User: The target is a PTS EIIA type-1 domain-containing protein from Clostridiaceae.

Target sequence: MAQKVDLYMPVRGELLPLNEVNNYLAEDSVDGLGVGILPQEDLFYAPVSGEVVLVGENHNVVGIAVTPELTILLHCGIHCEGLEGRGFSSYVRVGDQVTLGDKLLYMDRDYVSNHGDPTTPLIISNRTGVRHVNIDYSVTDIFQKFMEIHLK

Starting minibinder: RKKRLNFIKDLVDTKKLSELIDEAKKIKPNAEIIKRIMEFAEKQGVRGDLAFKVLLISLLIVYPD

Folding the sequences together gives this model.
């Protein structure tokens, strides 16, 4: 039986292809296995149910394990090394079980926009286990399905 | 592999990372792979978004197309 994992918007915002996110990764190596989000709100919610397996030290990265072989990585804000976590808070810890729509992260977009870039990549961790990904780039509303991950 | 490792060679010992990746391919849980790569980056003195960059590049090598 083929498995499908659906992802729901973690924040109201606009989607863009991951390879269009400014200098996120130097090459087009992740094209099609993630998206960029231009957030219009500060509070981010779990796009899928699972176990929190990563919380970055600066509180702007969360990883949620959906299956043993699939983790969804949310990276709030890019080019933010100089902030050292200022402007970010997390609502979760490694080991937490989250349900779709639980609070994950807070990013003060006004602060981040003045010192970095609030663009938020969402990354699929296991390229080998994925048959294909469908992304609806027209979705903007929080909690709307925007991505279907079809597992091998 | 060499092309992708080249993006992070100024951050970490890529020979040691390549060895870690070879062992990581034997591990079933994705979360354990992520944990090991993040711990490796920390031991190399890499912090924050740069550690996450090491993670992303490593995952692309562990899980090629």
């Amino acid at each position: 039986m083929a498995q499908k994992v659906d992802l729901y918007m973690p924040v109201r915002g606009e989607l863009l292809p991951l390879n269009e996110v400014n200098n996120y990764l130097a090459e087009d190596s992740v094209d099609g296995l993630g998206v960029g989000i231009l957030p219009q709100e500060d509070l981010f919610y779990a796009p899928v149910s699972g176990e929190v397996v990563l919380v970055g030290e600066n509180h702007n990265v969360v990883g949620i394990a959906v299956t043993p072989e699939l983790t969804i990585l949310l990276h709030c804000g890019i080019h933010c090394e100089g902030l050292e976590g200022r402007g970010f808070s997390s609502y979760v810890r490694v080991g937490d079980q989250v349900t779709l729509g639980d609070k994950l992260l807070y990013m003060d977009r006004d602060y981040v926009s003045n010192h970095g870039d609030p663009t938020t990549p969402l990354i699929i961790s296991n390229r080998t286990g994925v048959r294909h990904v469908n992304i609806d780039y027209s979705v903007t509303d929080i909690f709307q399905k925007f991505m279907e991950i079809h597992l091998k | 592999r060499k092309k992708r490792l080249n993006f992070i060679k100024d951050l970490v010992d890529t020979k040691k990372l390549s060895e870690l990746i070879d062992e990581a391919k034997k591990i079933k849980p994705n979360a354990e792979i992520i944990k090991r790569i993040m711990e490796f980056a920390e031991k190399q003195g890499v912090r924050g978004d740069l550690a996450f960059k090491v993670l992303l590049i490593s995952l692309l090598i562990v899980y090629p197309d």

Model: Every structure and binding outcome here is a computed prediction rather than a measurement.

User: Binder M38 rests against target L54. True or false: the M38H variant is predicted to outperform the starting sequence.

Model: False, it is predicted to underperform badly, and no reliable bound arrangement emerges. A polar ring probably suits that leucine less than flexible, greasy methionine does. The start remains the parent sequence.

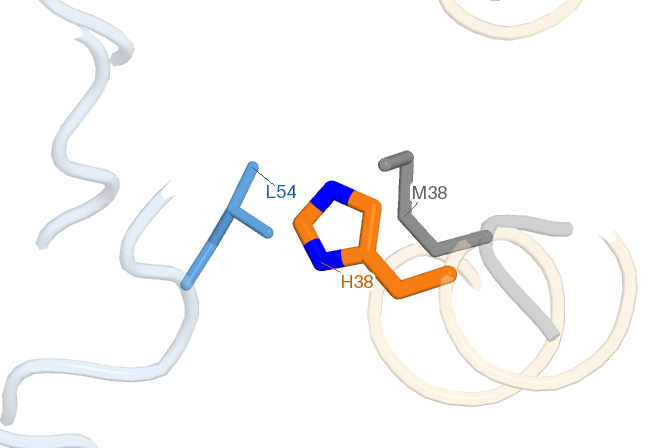
M38H overlaid on the parent's pose near target L54, with the old side chain gray, the new one orange and target residues blue. Here and below, any dashes link polar atoms that lie close in one sampled model; some don't hold up in repeat predictions, and the text doesn't count them.

User: Binder A31 touches target V53, and binder R47 forms a salt bridge with target E57. Is modelled binding better or worse after A31E/R47M?

Model: Much worse, apparently, and the prediction cannot place the binder with confidence. One swap puts a charge against a hydrophobic spot and the other removes a charge pair, so either could be responsible.

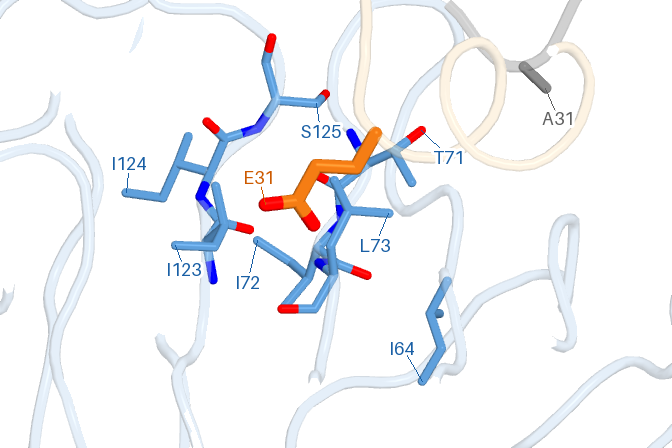
A31E overlaid on the parent's pose, with target residues including T71, L73 and S125.

User: Binder M38 contacts target L54, which binder L55 only grazes. Does M38I/L55W improve predicted binding?

Model: No, predicted binding is far worse, with no dependable docking. Branched isoleucine or bulky tryptophan may fit poorly around that leucine, but their effects can't be separated.

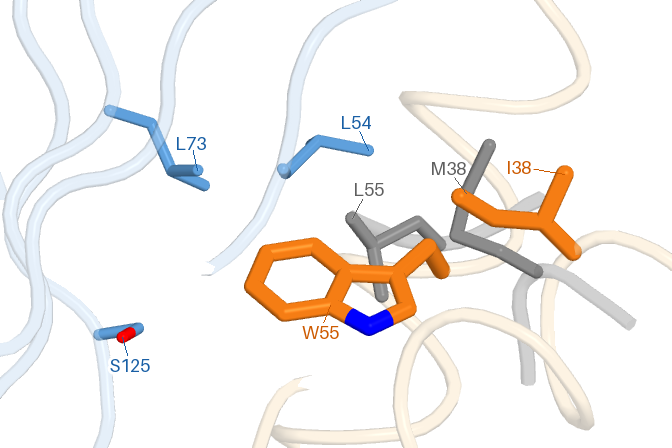
M38I/L55W with target L54, L73 and S125.

User: Binder P64, in the closing loop, has a backbone hydrogen bond with target T128. Does P64L strengthen or weaken the modelled complex?

Model: It weakens the modelled complex greatly, leaving the binder's placement uncertain. Proline's rigidity may help hold the tail against the target.

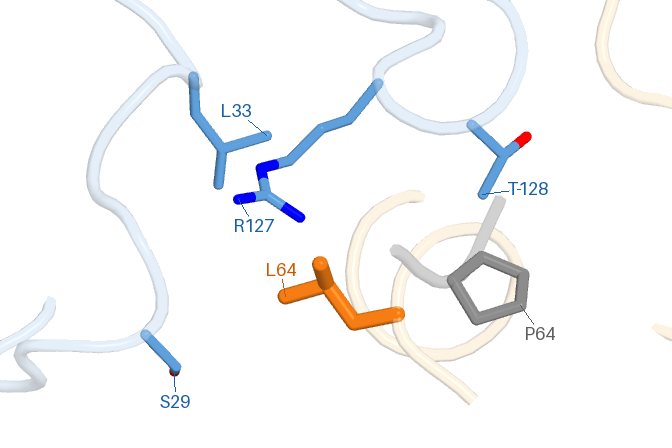
P64L with target S29, L33, R127 and T128.

User: Binder P29 brushes target P68, while binder D49 hydrogen-bonds to target N60 and H75 near the like-charged E81. Is P29G/D49E an upgrade or a downgrade?

Model: Neither, it is a predicted sideways move, so the parent stays. Binder G29 still brushes target P68, and binder E49 keeps the bond to target H75 but not N60. Binder N30 gains a bond to the backbone of target T71. A longer acid seems tolerable, at least in this pairing.

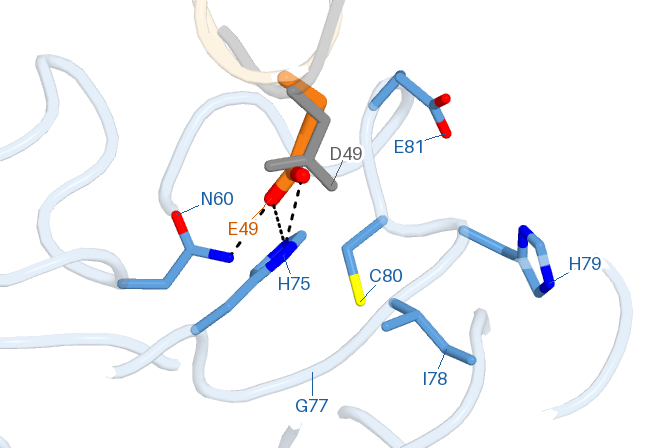
D49E with target residues including N60, H75 and E81.

User: How does binding shift, if at all, when D49S replaces that same partner of target N60 and H75?

Model: It is predicted to shift sharply downward, with no trustworthy pose. Since glutamate is tolerated, serine probably lacks the reach or the carboxylate needed to engage target H75.

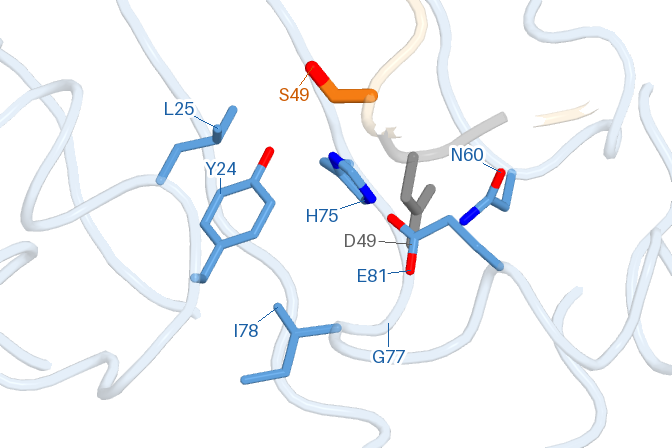
D49S with target residues including Y24, N60, H75 and E81.

User: In the binder's first helix, R4 lies near the like-charged target R127, and F7 leans on target A26 and E27. True or false: R4K/F7Q is expected to outperform the parent sequence.

Model: True, it is expected to bind better, and it becomes the parent sequence. Binder K4 forms a salt bridge with target E27, and binder Q7 hydrogen-bonds to it. Elsewhere, binder L60 moves from target R127 to E27, binder P64 settles against target T128, and binder D65 trades its salt bridge with target R127 for packing. Polar partners plausibly suit the acidic E27, though neither swap earns credit alone.

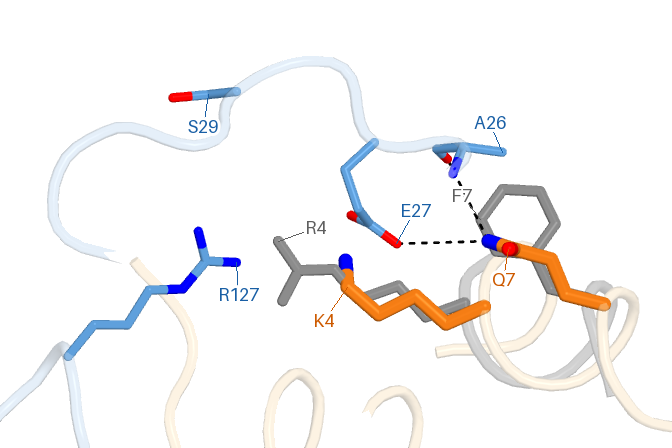
R4K/F7Q with target A26, E27, S29 and R127.

User: Binder P29, in a loop, hardly reaches target P68. Would binding be better or worse after P29N?

Model: Better, by the prediction, so P29N joins the parent sequence. The asparagine makes the same faint contact, which leaves the gain unexplained.

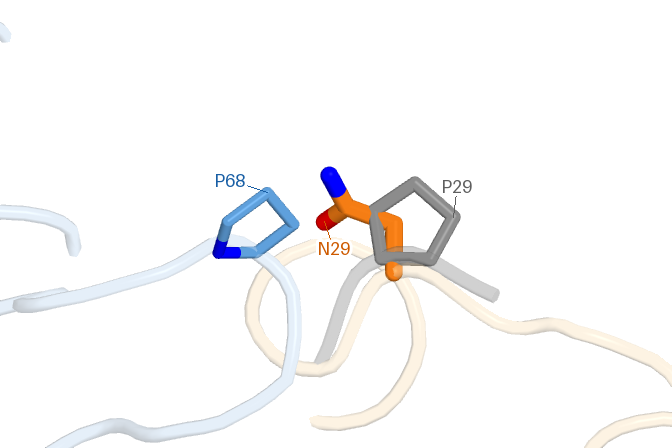
P29N beside target P68.

User: In the binder's fourth helix, L50 touches target E81, and F52 nestles among target L54, V61, L73 and H75. Does L50I/F52T make for better binding?

Model: No, computed binding is far worse. Binder I50 still touches target E81, and binder D49 gains a bond to that residue's backbone, but binder T52 reaches only target H75. An underfilled hydrophobic pocket is the likely cause, although that swap isn't isolated.

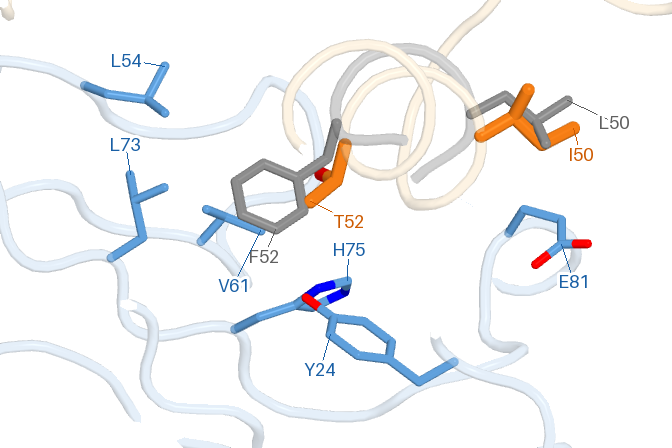
L50I/F52T with target residues including L54, V61, L73, H75 and E81.

User: Binder N30 shares a backbone hydrogen bond with target P68, touches target E69, and hydrogen-bonds to target T71 and S125. Does N30S strengthen or weaken the complex?

Model: It does neither in the prediction, and the parent is kept. Serine retains everything except the bond to target S125, suggesting that bond is dispensable.

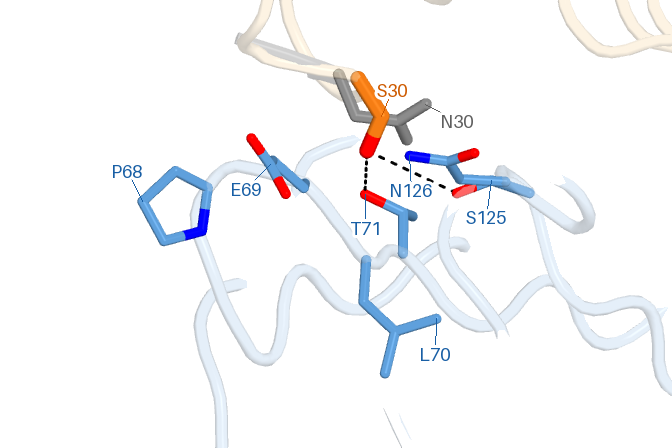
N30S with target residues including P68, E69, T71 and S125.

User: Binder F52 occupies the pocket of target L54, V61, L73 and H75, and binder L60 lies against target E27 and L33. Is F52Q/L60E an upgrade or a downgrade?

Model: A large predicted downgrade. Binder Q52 keeps only target V61 and H75, and binder E60 moves to target V30. Binder L59 and Y63 also lose their packing against target S125 and T128, respectively. Both swaps make a greasy side chain polar, probably loosening the fit.

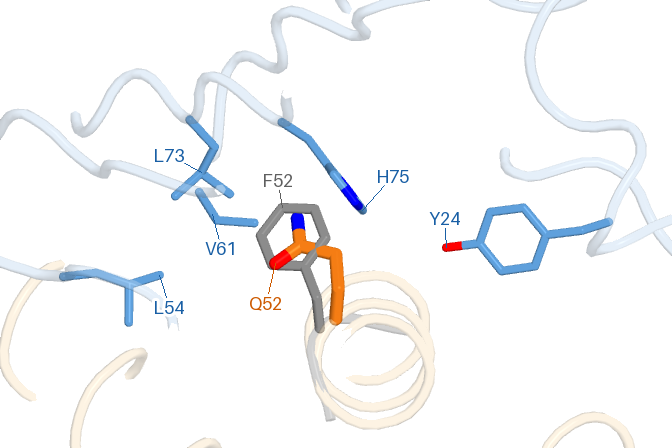
F52Q with target Y24, L54, V61, L73 and H75.

User: Binder K35, in the third helix, has no lasting contact with the target. How does binding shift, if at all, with K35R?

Model: Predicted binding doesn't shift appreciably, so lysine stays. Arginine keeps the charge and likewise finds no steady partner.

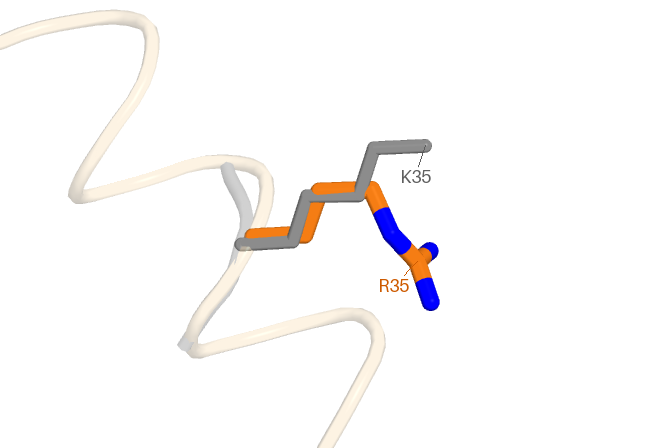
K35R, with no target residue near enough to draw.

User: Binder N29 skims target P68, and binder A31 sits against target V53. True or false: N29M/A31I is predicted to outperform the parent sequence.

Model: False, it is predicted to fall far short, without a credible pose. Both variants that enlarge binder A31 fare badly, hinting at limited room, but each carries a second swap.

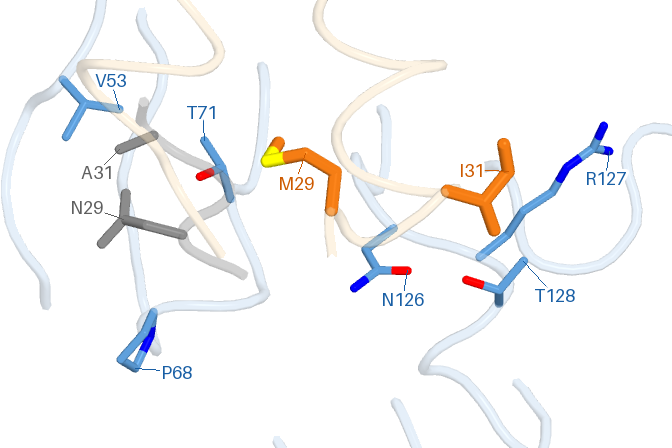
N29M/A31I overlaid on the parent's pose, with target residues including V53, P68 and T71.

User: Binder D65, the last residue, rests on target R127. Would binding be better or worse after D65E?

Model: Neither, it is expected to be similar, and the parent stands. The longer acid forms a salt bridge with target R127, but a charge pair at a chain end may be too mobile to add much.

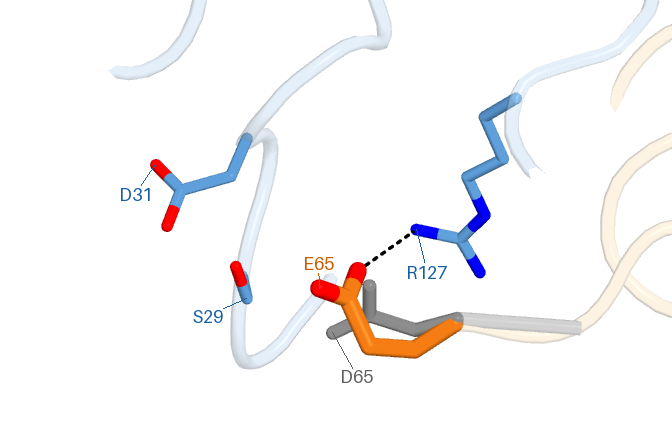
D65E with target S29, D31 and R127.

User: Binder F52 contacts target L54, V61, L73 and H75, and binder P64 touches target T128. Does F52Y/P64Y improve binding?

Model: No, modelled binding is worse. Binder Y52 hydrogen-bonds to target Y24 but leaves target L54 and L73, while binder Y64 lies on target L33. The binder also loses D49's bond to target H75, L56's contact with target I123 and L59's with target S125. The added hydroxyl may displace the helix, though losing the proline could also matter.

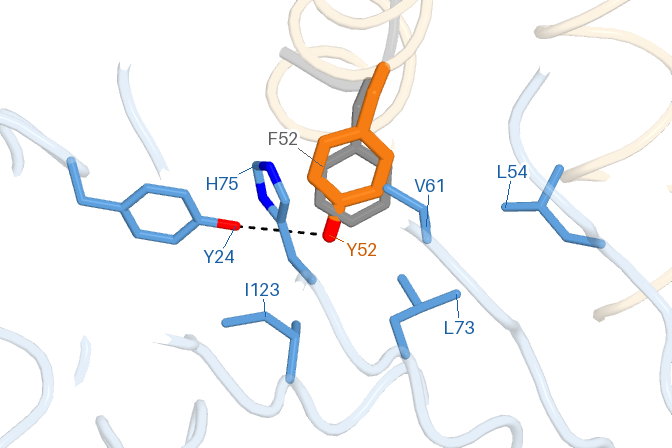
F52Y with target Y24, L54, V61, L73, H75 and I123.

User: Binder A24, in the second helix, has no consistent target contact, while binder N30 engages target P68, E69, T71 and S125. Does A24L/N30D strengthen or weaken the complex?

Model: It strengthens the predicted complex and becomes the parent sequence. Binder D30 keeps those contacts and adds a hydrogen bond to the backbone of target T71, and binder I34 now reaches target L54. Binder L24 stays out of the interface. A carboxylate suits a backbone amide, but a similar bond appears in P29G/D49E without a gain, so the leucine may contribute through the binder's fold.

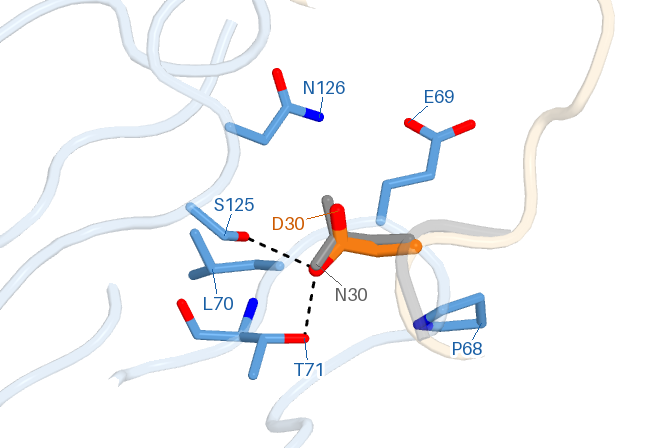
N30D with target residues including P68, E69, T71 and S125.

User: Binder L50 meets target E81 through packing and a backbone hydrogen bond. Is L50K an upgrade or a downgrade?

Model: Neither, the prediction is a sideways move, so leucine stays. Lysine touches target E81 without the hydrogen bond and forms no salt bridge, which may be why the opposite charge brings no benefit.

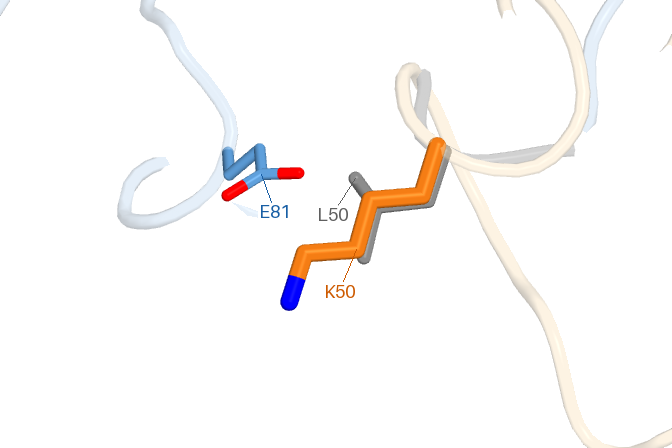
L50K beside target E81.

User: Binder Q7 now only grazes target A26 and E27, and binder G48 lightly brushes target E57, N58 and E81. How does binding shift, if at all, with Q7F/G48N?

Model: Computed binding shifts far downward, and no convincing complex forms. The starting binder docks with F7, so suspicion falls on G48N, whose loop may need glycine's small size or flexibility. That swap isn't tested alone, however.

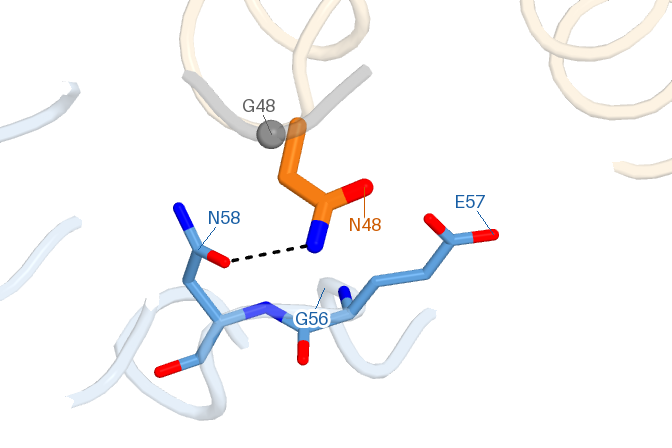
G48N with target G56, E57 and N58.

User: Which design comes out best overall?

Model: The one carrying R4K/F7Q/A24L/P29N/N30D. It is predicted to bind far better than the start, with a confidently modelled interface.

Final sequence: RKKKLNQIKDLVDTKKLSELIDELKKIKNDAEIIKRIMEFAEKQGVRGDLAFKVLLISLLIVYPD

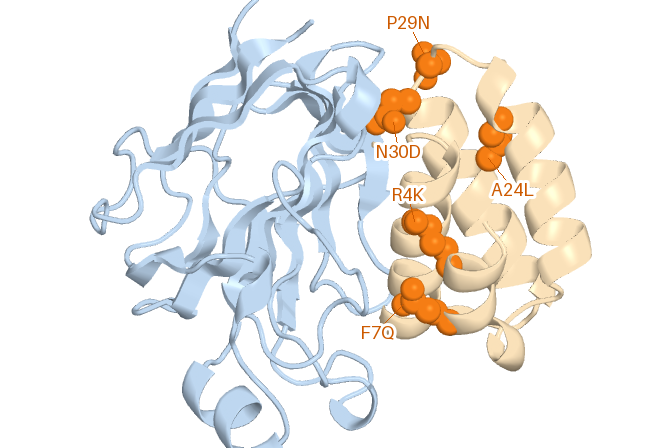
The final complex, with the target pale blue, the binder pale orange and side chains that differ from the start as orange spheres.

User: What does this target want from a binder?

Model: The predictions favor a hydrophobic center: binder F52 among target L54, V61, L73 and H75, with binder M38 against target L54. Binder I34, L56, L59 and Y63 extend the packing, though none is varied.

Around that center, they favor an acid at binder position 49 for target H75 and a hydrogen-bonding side chain at 30 for target T71. The best design also offers target E27 a lysine at 4, keeps binder R47 paired with target E57, and has asparagine at 29 for reasons the contacts don't reveal. Binder positions 35, 50 and 65 tolerate the single swaps tried.

The predictions argue against M38H, D49S and P64L individually. Paired swaps also caution, less conclusively, against making binder F52 smaller or more polar, enlarging binder A31 or G48, and putting a charge at binder L60.